# Fitting a nanobody to a helical face of LexA

How should a binder cover a surface where aromatic rings sit beside charged and polar groups? Rings offer area for nonpolar packing, but burying a neighboring carboxylate or amide strips away water that the binder must somehow replace. That was the problem posed by this site on LexA, a transcriptional repressor from Bacillota, where a largely helical face adjoins the N-terminal loop.

The target sequence: MYSNLYYKQVEILNFIKYSTNENGYSPSIREIAKGVNLNSSSTVFCHLKKLEKLGYIKRKPNQPRSIIVLD

The starting nanobody: QVQLQESGGGLVQAGGSLRLSCTTSGFASRAAITSWFRQAPGEEREFVGAILRFGGKTYYADSVKGRFTISRDNAKNTFYLQMNSLKTEDTAVYYCAAAILVSSSTSDESKYDYWGQGTQVTVSS

All structures and effects on binding here came from computation, not experiment. Residues are numbered sequentially along each chain, not by an antibody scheme.

At the start, all three of the nanobody's binding loops met the target. CDR1 lay against target residues from Tyr2 to Asn14, CDR2 reached Asn14, Phe15 and Tyr18, and CDR3 touched Tyr2, Leu13, Asn14 and Lys17. Each mutant carried one replacement in the nanobody, made in the best design so far and compared with it. Only improvements were carried forward.

Mutant 1. Binding was examined for I100R, and the prediction was a loss relative to the starting design. Ile100, in CDR3, had rested against the target's Tyr2 and made a backbone hydrogen bond with its Asn14. The arginine mutant could not be placed reliably on the target, so its contacts were uncertain. A long, charged side chain may have been a poor substitute for a compact hydrophobic one. Ile100 stayed.

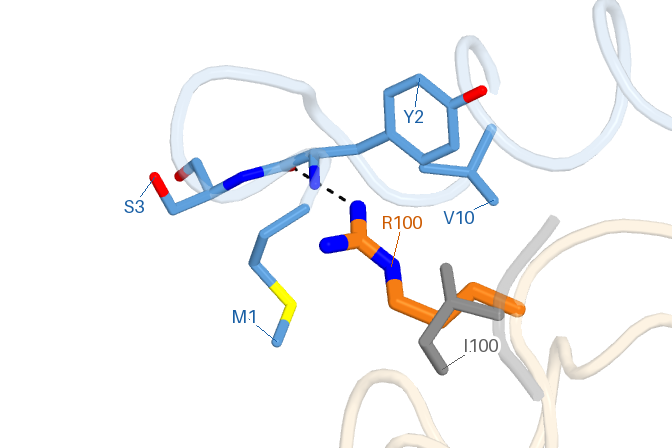
The I100R replacement, with the old side chain in gray, the new one in orange, and target residues Met1, Tyr2, Ser3 and Val10 in blue. Dashes in these pictures mark polar contacts in a single prediction; the text goes by what most predictions agree on, which may be fewer bonds.

Mutant 2. Within CDR1, R30S left the predicted affinity about the same. Arg30 had packed against the target's Tyr7 and Glu11, forming a salt bridge with the latter. Serine touched the target's Val10 and hydrogen-bonded to Glu11 instead. Meanwhile, the binder's Arg53 took over the salt bridge, and its Phe27 lost contact with the target's Tyr2. These gains and losses may have cancelled, and the serine was not kept.

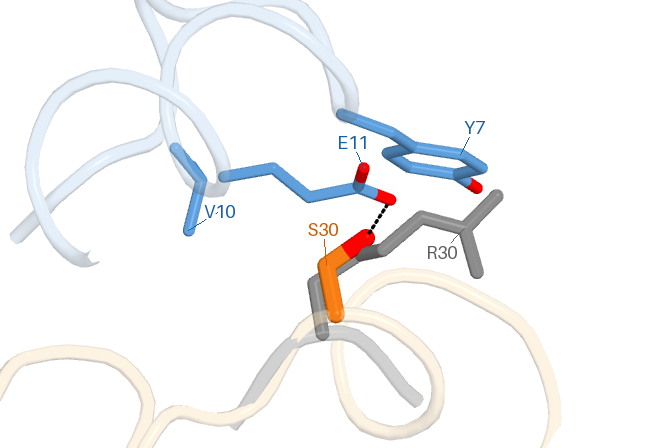
R30S shown with target residues Tyr7, Val10 and Glu11.

Mutant 3. A quick look at R53F: it seemed to help computed binding. Arg53, in CDR2, had only grazed the target's Glu11, and phenylalanine found no consistent partner on the target. The replacement exchanged a flexible, charged group for a neutral ring, but the contacts did not explain the gain. This mutant became the best design so far.

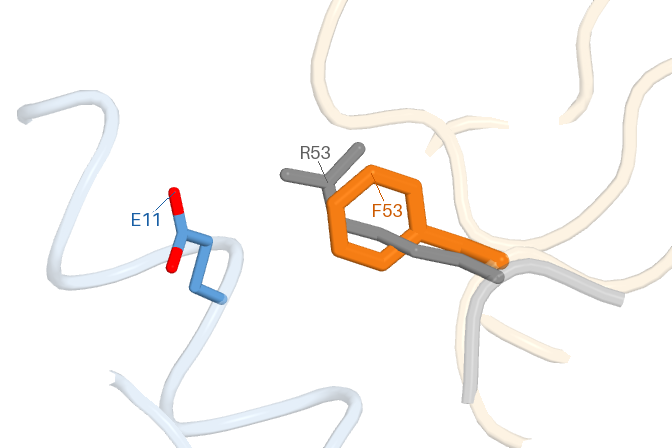
R53F shown with the target's Glu11.

Mutant 4. Consider R30H, which greatly improved predicted binding. Histidine preserved the packing against the target's Tyr7 and Glu11, with a hydrogen bond to Glu11 in place of the salt bridge. The binder's Phe53 now settled against Glu11 too, while its Asp113 lost contact with the target's Met1. Histidine combines a flat ring with polar nitrogens, which plausibly suited a spot bordered by a tyrosine and a carboxylate, and it has less flexibility to lose than arginine. His30 was carried forward alongside Phe53.

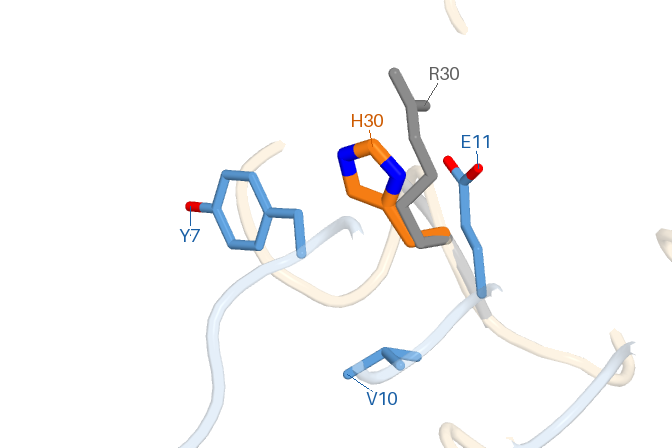
R30H beside the target's Tyr7, Val10 and Glu11.

Mutant 5. When binding was modelled for G55N, the result was a large loss against the best design so far. Both glycine and asparagine at this CDR2 position merely brushed the target's Tyr18. The differences lay elsewhere: the binder's His30 and Phe53 stopped packing against the target's Glu11, and its Ala32 left the target's Asn14. Glycine allows backbone shapes that other residues adopt less easily, so the replacement may have changed how the loops sat. Gly55 was retained.

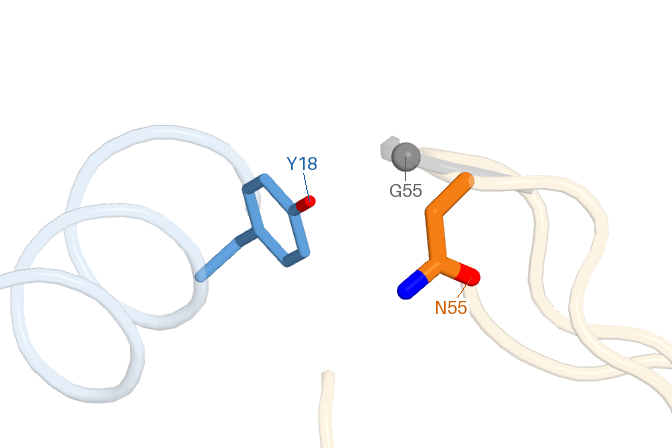
G55N shown with the target's Tyr18.

Mutant 6. In CDR1, the A31N replacement sharply decreased the expected affinity. Neither residue made more than glancing contact with the target's Asn14. However, the binder's Phe27 lost the target's Leu5, and its His30 and Phe53 again lost their packing against Glu11. The larger, polar side chain perhaps disturbed its neighbors without finding a useful partner of its own. Ala31 stayed.

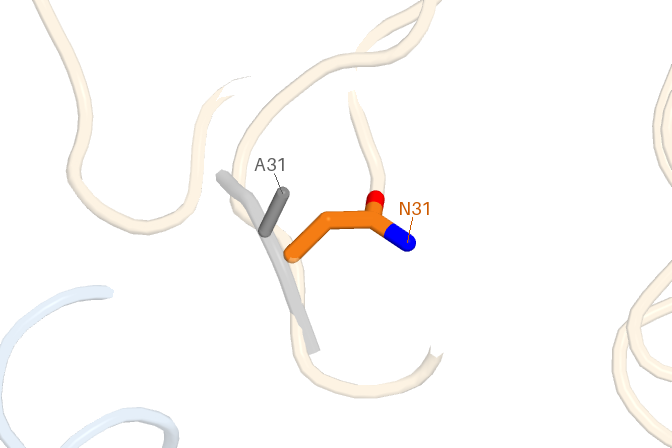
A close-up of the A31N replacement in the nanobody.

Mutant 7. Next came I100F, which appeared to hurt predicted binding badly. In the best design so far, Ile100 lay against both Tyr2 and Val10 of the target. Phenylalanine kept Tyr2 and the backbone hydrogen bond with the target's Asn14, but lost Val10. Together with the arginine mutant, this suggested that shape mattered here, and that being hydrophobic was not enough. The replacement was dropped.

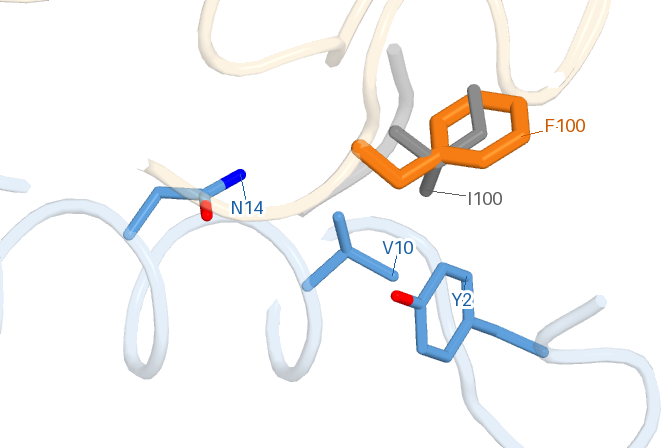
I100F with target residues Tyr2, Val10 and Asn14.

Mutant 8. Take F53G, which worsened modelled binding. Removing the ring removed its packing against the target's Glu11, and glycine made no lasting contact in its place. A new hydrogen bond between the binder's Asp113 and the target's Tyr2 evidently did not compensate. Glutamate has a short hydrocarbon stem that a ring can cover, so Phe53 may have provided useful surface, or helped to steady CDR2. It was retained.

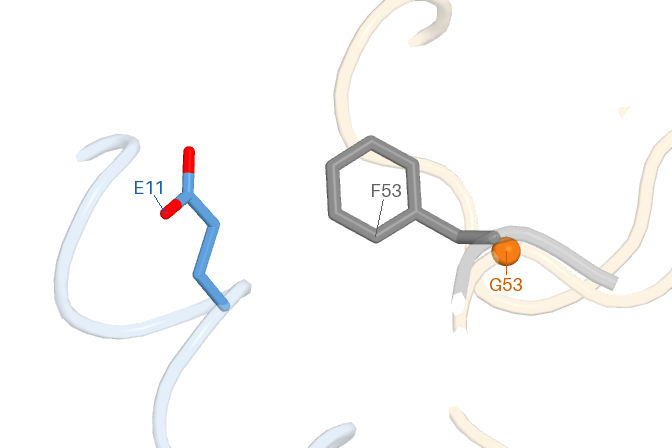
F53G shown with the target's Glu11.

Mutant 9. Binding was computed for H30N, and it fell far below that of the best design so far. Histidine had packed against the target's Tyr7 and Glu11 and hydrogen-bonded to Glu11. Asparagine only skimmed those residues and the nearby Val10 and Asn14. Although an amide can sometimes mimic histidine's hydrogen bonding, here the ring's shape and reach seemed to matter as well. His30 stayed.

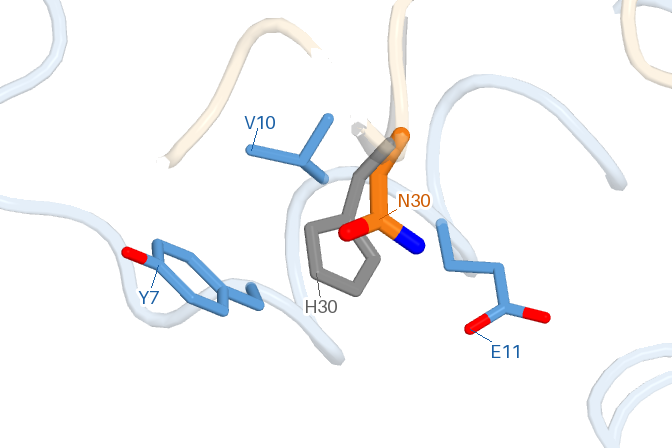
H30N with target residues Tyr7, Val10 and Glu11.

Mutant 10. Within CDR3, I100V did not appreciably alter the predicted affinity. Valine maintained the packing against the target's Tyr2 and Val10 and the backbone hydrogen bond with Asn14, although the binder's His30 lost its packing against the target's Glu11. Valine is branched like isoleucine and just one carbon smaller, which probably let it fit where arginine and phenylalanine had fared poorly. With no gain, Ile100 remained.

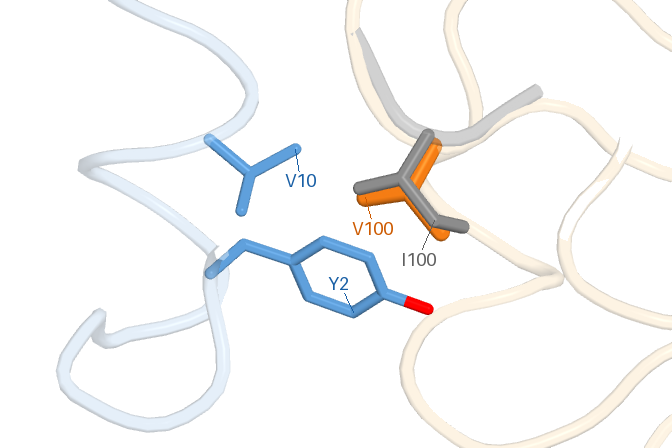
I100V beside the target's Tyr2 and Val10.

Mutant 11. On to F54Q: it seemed to weaken computed binding severely. Phe54, in CDR2, had spread across the target's Glu11, Asn14, Phe15 and Tyr18, a patch formed by successive helical turns. Glutamine held on to Tyr18 alone, and the binder's His30 and Phe53 also stopped packing against Glu11. A broad, rigid ring apparently anchored this region in a way that a flexible amide could not. Phe54 was kept.

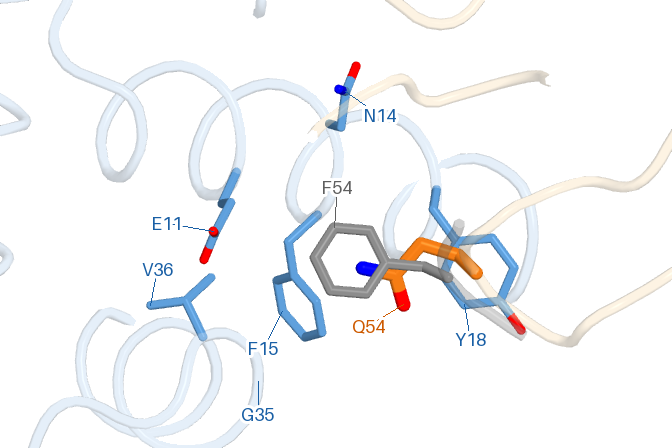
F54Q with target residues Glu11, Asn14, Phe15, Tyr18, Gly35 and Val36.

Mutant 12. Consider V102F, which improved predicted binding. Val102, in CDR3, had packed against the target's Asn14 and Lys17. Phenylalanine preserved the backbone hydrogen bond with Asn14 and lay farther along the helix, against Lys17, Tyr18 and Asn21. Elsewhere, the binder's Phe54 gained the target's Val36, while Phe27 and Ile100 lost the target's Leu5 and Val10, respectively. The wider coverage of the helix probably outweighed those losses. Phe102 joined His30 and Phe53 in the best design so far.

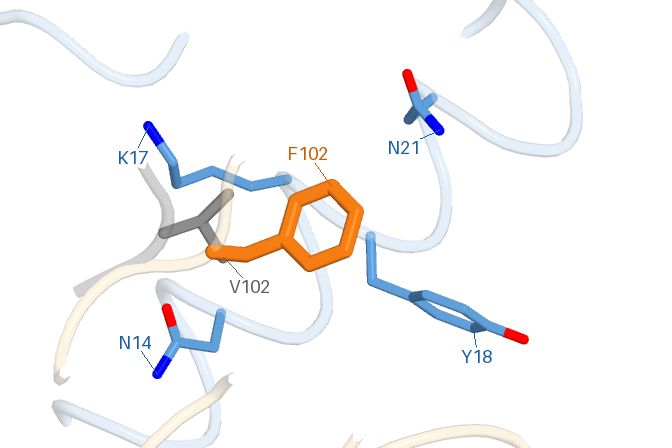
V102F with target residues Asn14, Lys17, Tyr18 and Asn21.

Mutant 13. For S104D, modelled binding came out level with the best design so far. Ser104, in CDR3, had made only marginal contact with the target's Asn21, and aspartate did the same. The added negative charge presumably remained in water at the rim of the interface, where it would cost and contribute little. Ser104 stayed.

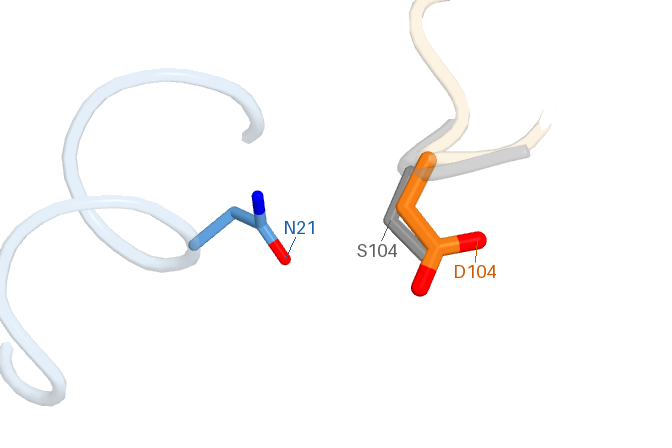
S104D shown with the target's Asn21.

Mutant 14. At the same position, S104Q left the expected affinity essentially unchanged. The longer glutamine did reach the target's Asn21, packing against it and forming a hydrogen bond. Exposed amides already bond well with water, however, and fixing a flexible side chain has a cost, which may be why the new contact brought no clear benefit. It was not carried forward.

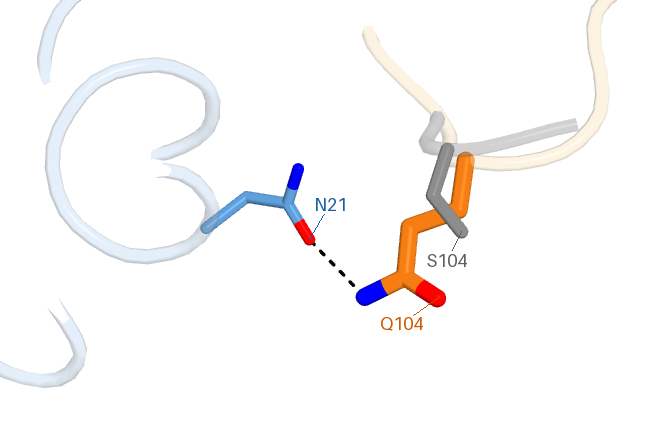
S104Q shown with the target's Asn21.

Mutant 15. A quick look at Y114F: it seemed neutral for predicted binding. Tyr114, at the end of CDR3, had leaned on the target's Met1, and phenylalanine preserved that contact. The two residues differ only by a hydroxyl group, which therefore appeared to add little at this interface. Tyr114 remained in place.

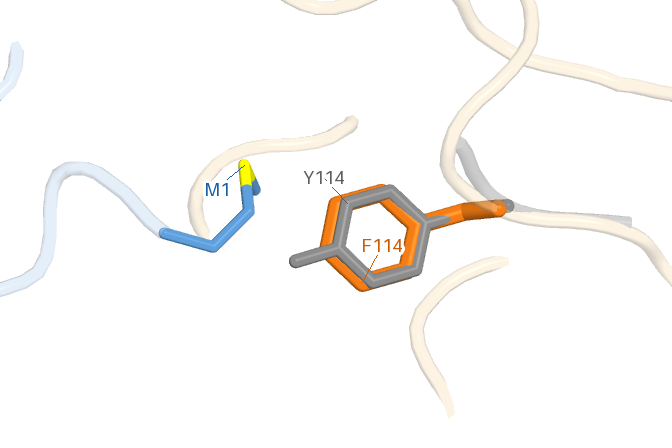
Y114F shown with the target's Met1.

Mutant 16. Now take F53N, which reduced computed binding. Asparagine made no persistent contact where phenylalanine had rested against the target's Glu11. Its neighbor in the binder, Phe54, also lost the target's Glu11 and Val36. With arginine, glycine and asparagine all ranking below phenylalanine, a reasonable inference was that the ring helped seat this part of CDR2. Phe53 was retained.

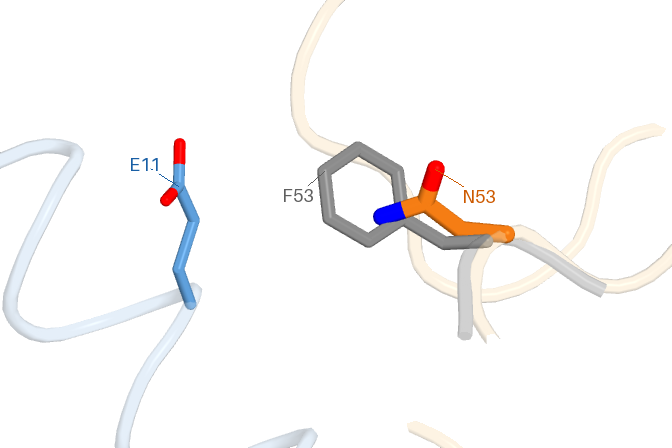
F53N shown with the target's Glu11.

Mutant 17. Binding was examined for Y114W, and the prediction was parity with the best design so far. Tryptophan did not sustain the contact that tyrosine had made with the target's Met1. The binder's Ile100 regained the target's Val10, while its Phe27 lost the target's Tyr2. Either these shifts balanced, or the Met1 contact was worth little to begin with. Tyr114 stayed.

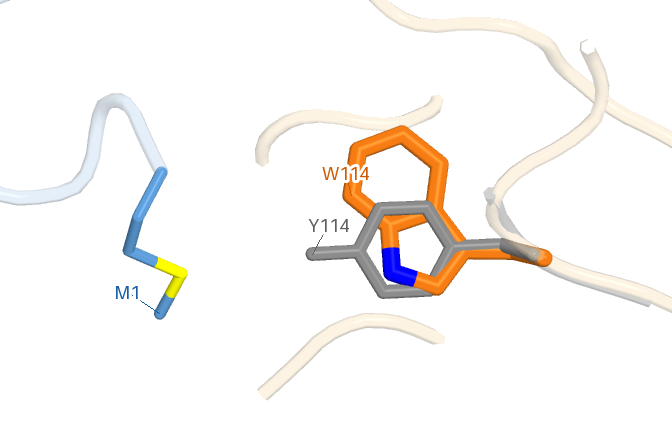
Y114W shown with the target's Met1.

Mutant 18. At the beginning of CDR1, G26L decreased the predicted affinity. Glycine had lain just within reach of the target's Tyr7, and leucine made no stable contact despite its size. The contacts offered little explanation, though the loop may have benefited from glycine's backbone freedom. Gly26 was kept.

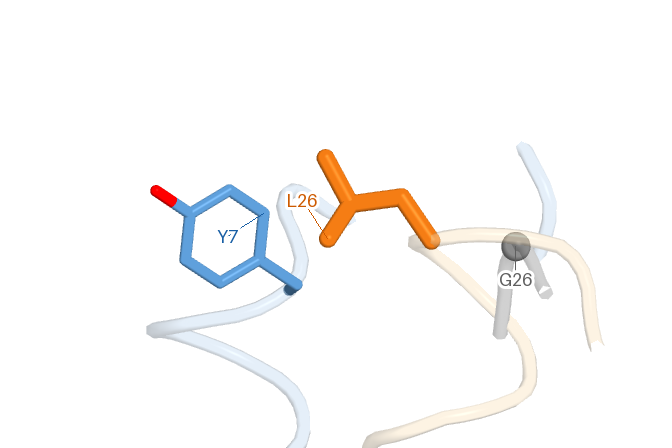
G26L shown with the target's Tyr7.

Mutant 19. On to H30R: it seemed to hurt modelled binding. Restoring the starting residue preserved the packing against the target's Tyr7 but gave up both the packing and the hydrogen bond with Glu11. The salt bridge that arginine had formed earlier did not return in this background. Fit thus appeared to matter more than an opposite charge, and His30 stayed.

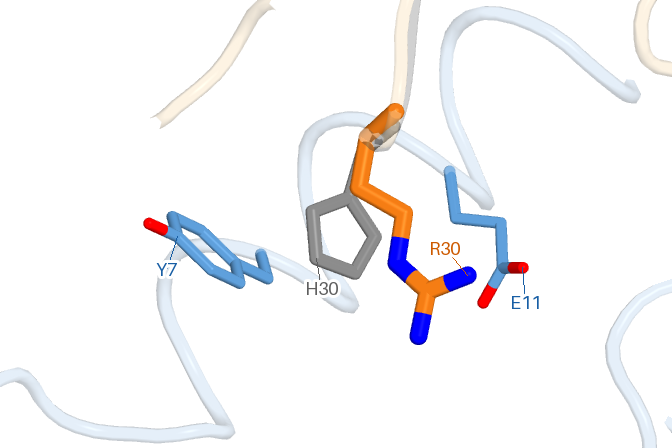
H30R beside the target's Tyr7 and Glu11.

The best design overall was mutant 12, which combined R30H, R53F and V102F. Its predicted binding was far better than that of the starting nanobody, and its interface was modelled with confidence.

Its sequence: QVQLQESGGGLVQAGGSLRLSCTTSGFASHAAITSWFRQAPGEEREFVGAILFFGGKTYYADSVKGRFTISRDNAKNTFYLQMNSLKTEDTAVYYCAAAILFSSSTSDESKYDYWGQGTQVTVSS

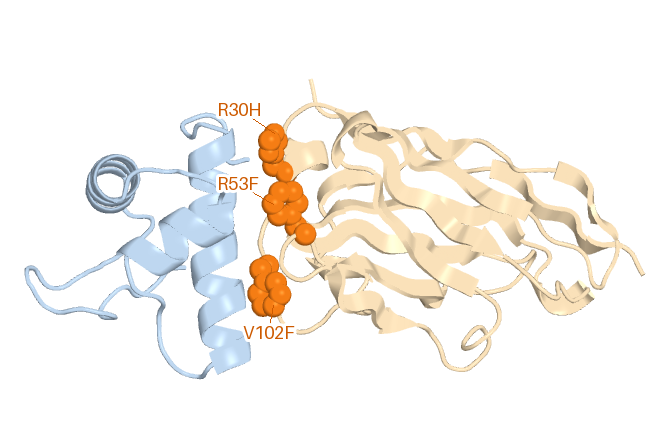
The whole final complex, with LexA in pale blue, the nanobody in pale orange, and the side chains introduced by R30H, R53F and V102F as orange spheres.

What did this target want from a binder? Above all, the predictions favored aromatic side chains laid along its helix. Histidine at binder position 30 paired packing against the target's Tyr7 with a hydrogen bond to Glu11. Phenylalanine at 53 rested on that same glutamate, phenylalanine at 54 covered the target's Glu11, Asn14, Phe15, Tyr18 and Val36, and phenylalanine at 102 reached its Lys17, Tyr18 and Asn21. Position 100, facing the target's Tyr2, instead favored a compact, branched hydrophobic residue, either isoleucine or valine. Backbone hydrogen bonds linked positions 100 and 102 to the target's Asn14. The binder's Phe27, Ala32, Leu52 and Leu101 also made contact, but their preferences were not tested.

The predictions argued against arginine or phenylalanine at 100, against giving up the rings at 30, 53 and 54, and against assuming that an arginine near the target's Glu11 must help. They also favored leaving the binder's Gly26, Ala31 and Gly55 small, since the larger residue tried at each lowered predicted binding even though these positions hardly met the target. Positions 104 and 114 were more forgiving, accepting the polar and aromatic alternatives tried there, respectively, with no clear predicted gain or loss.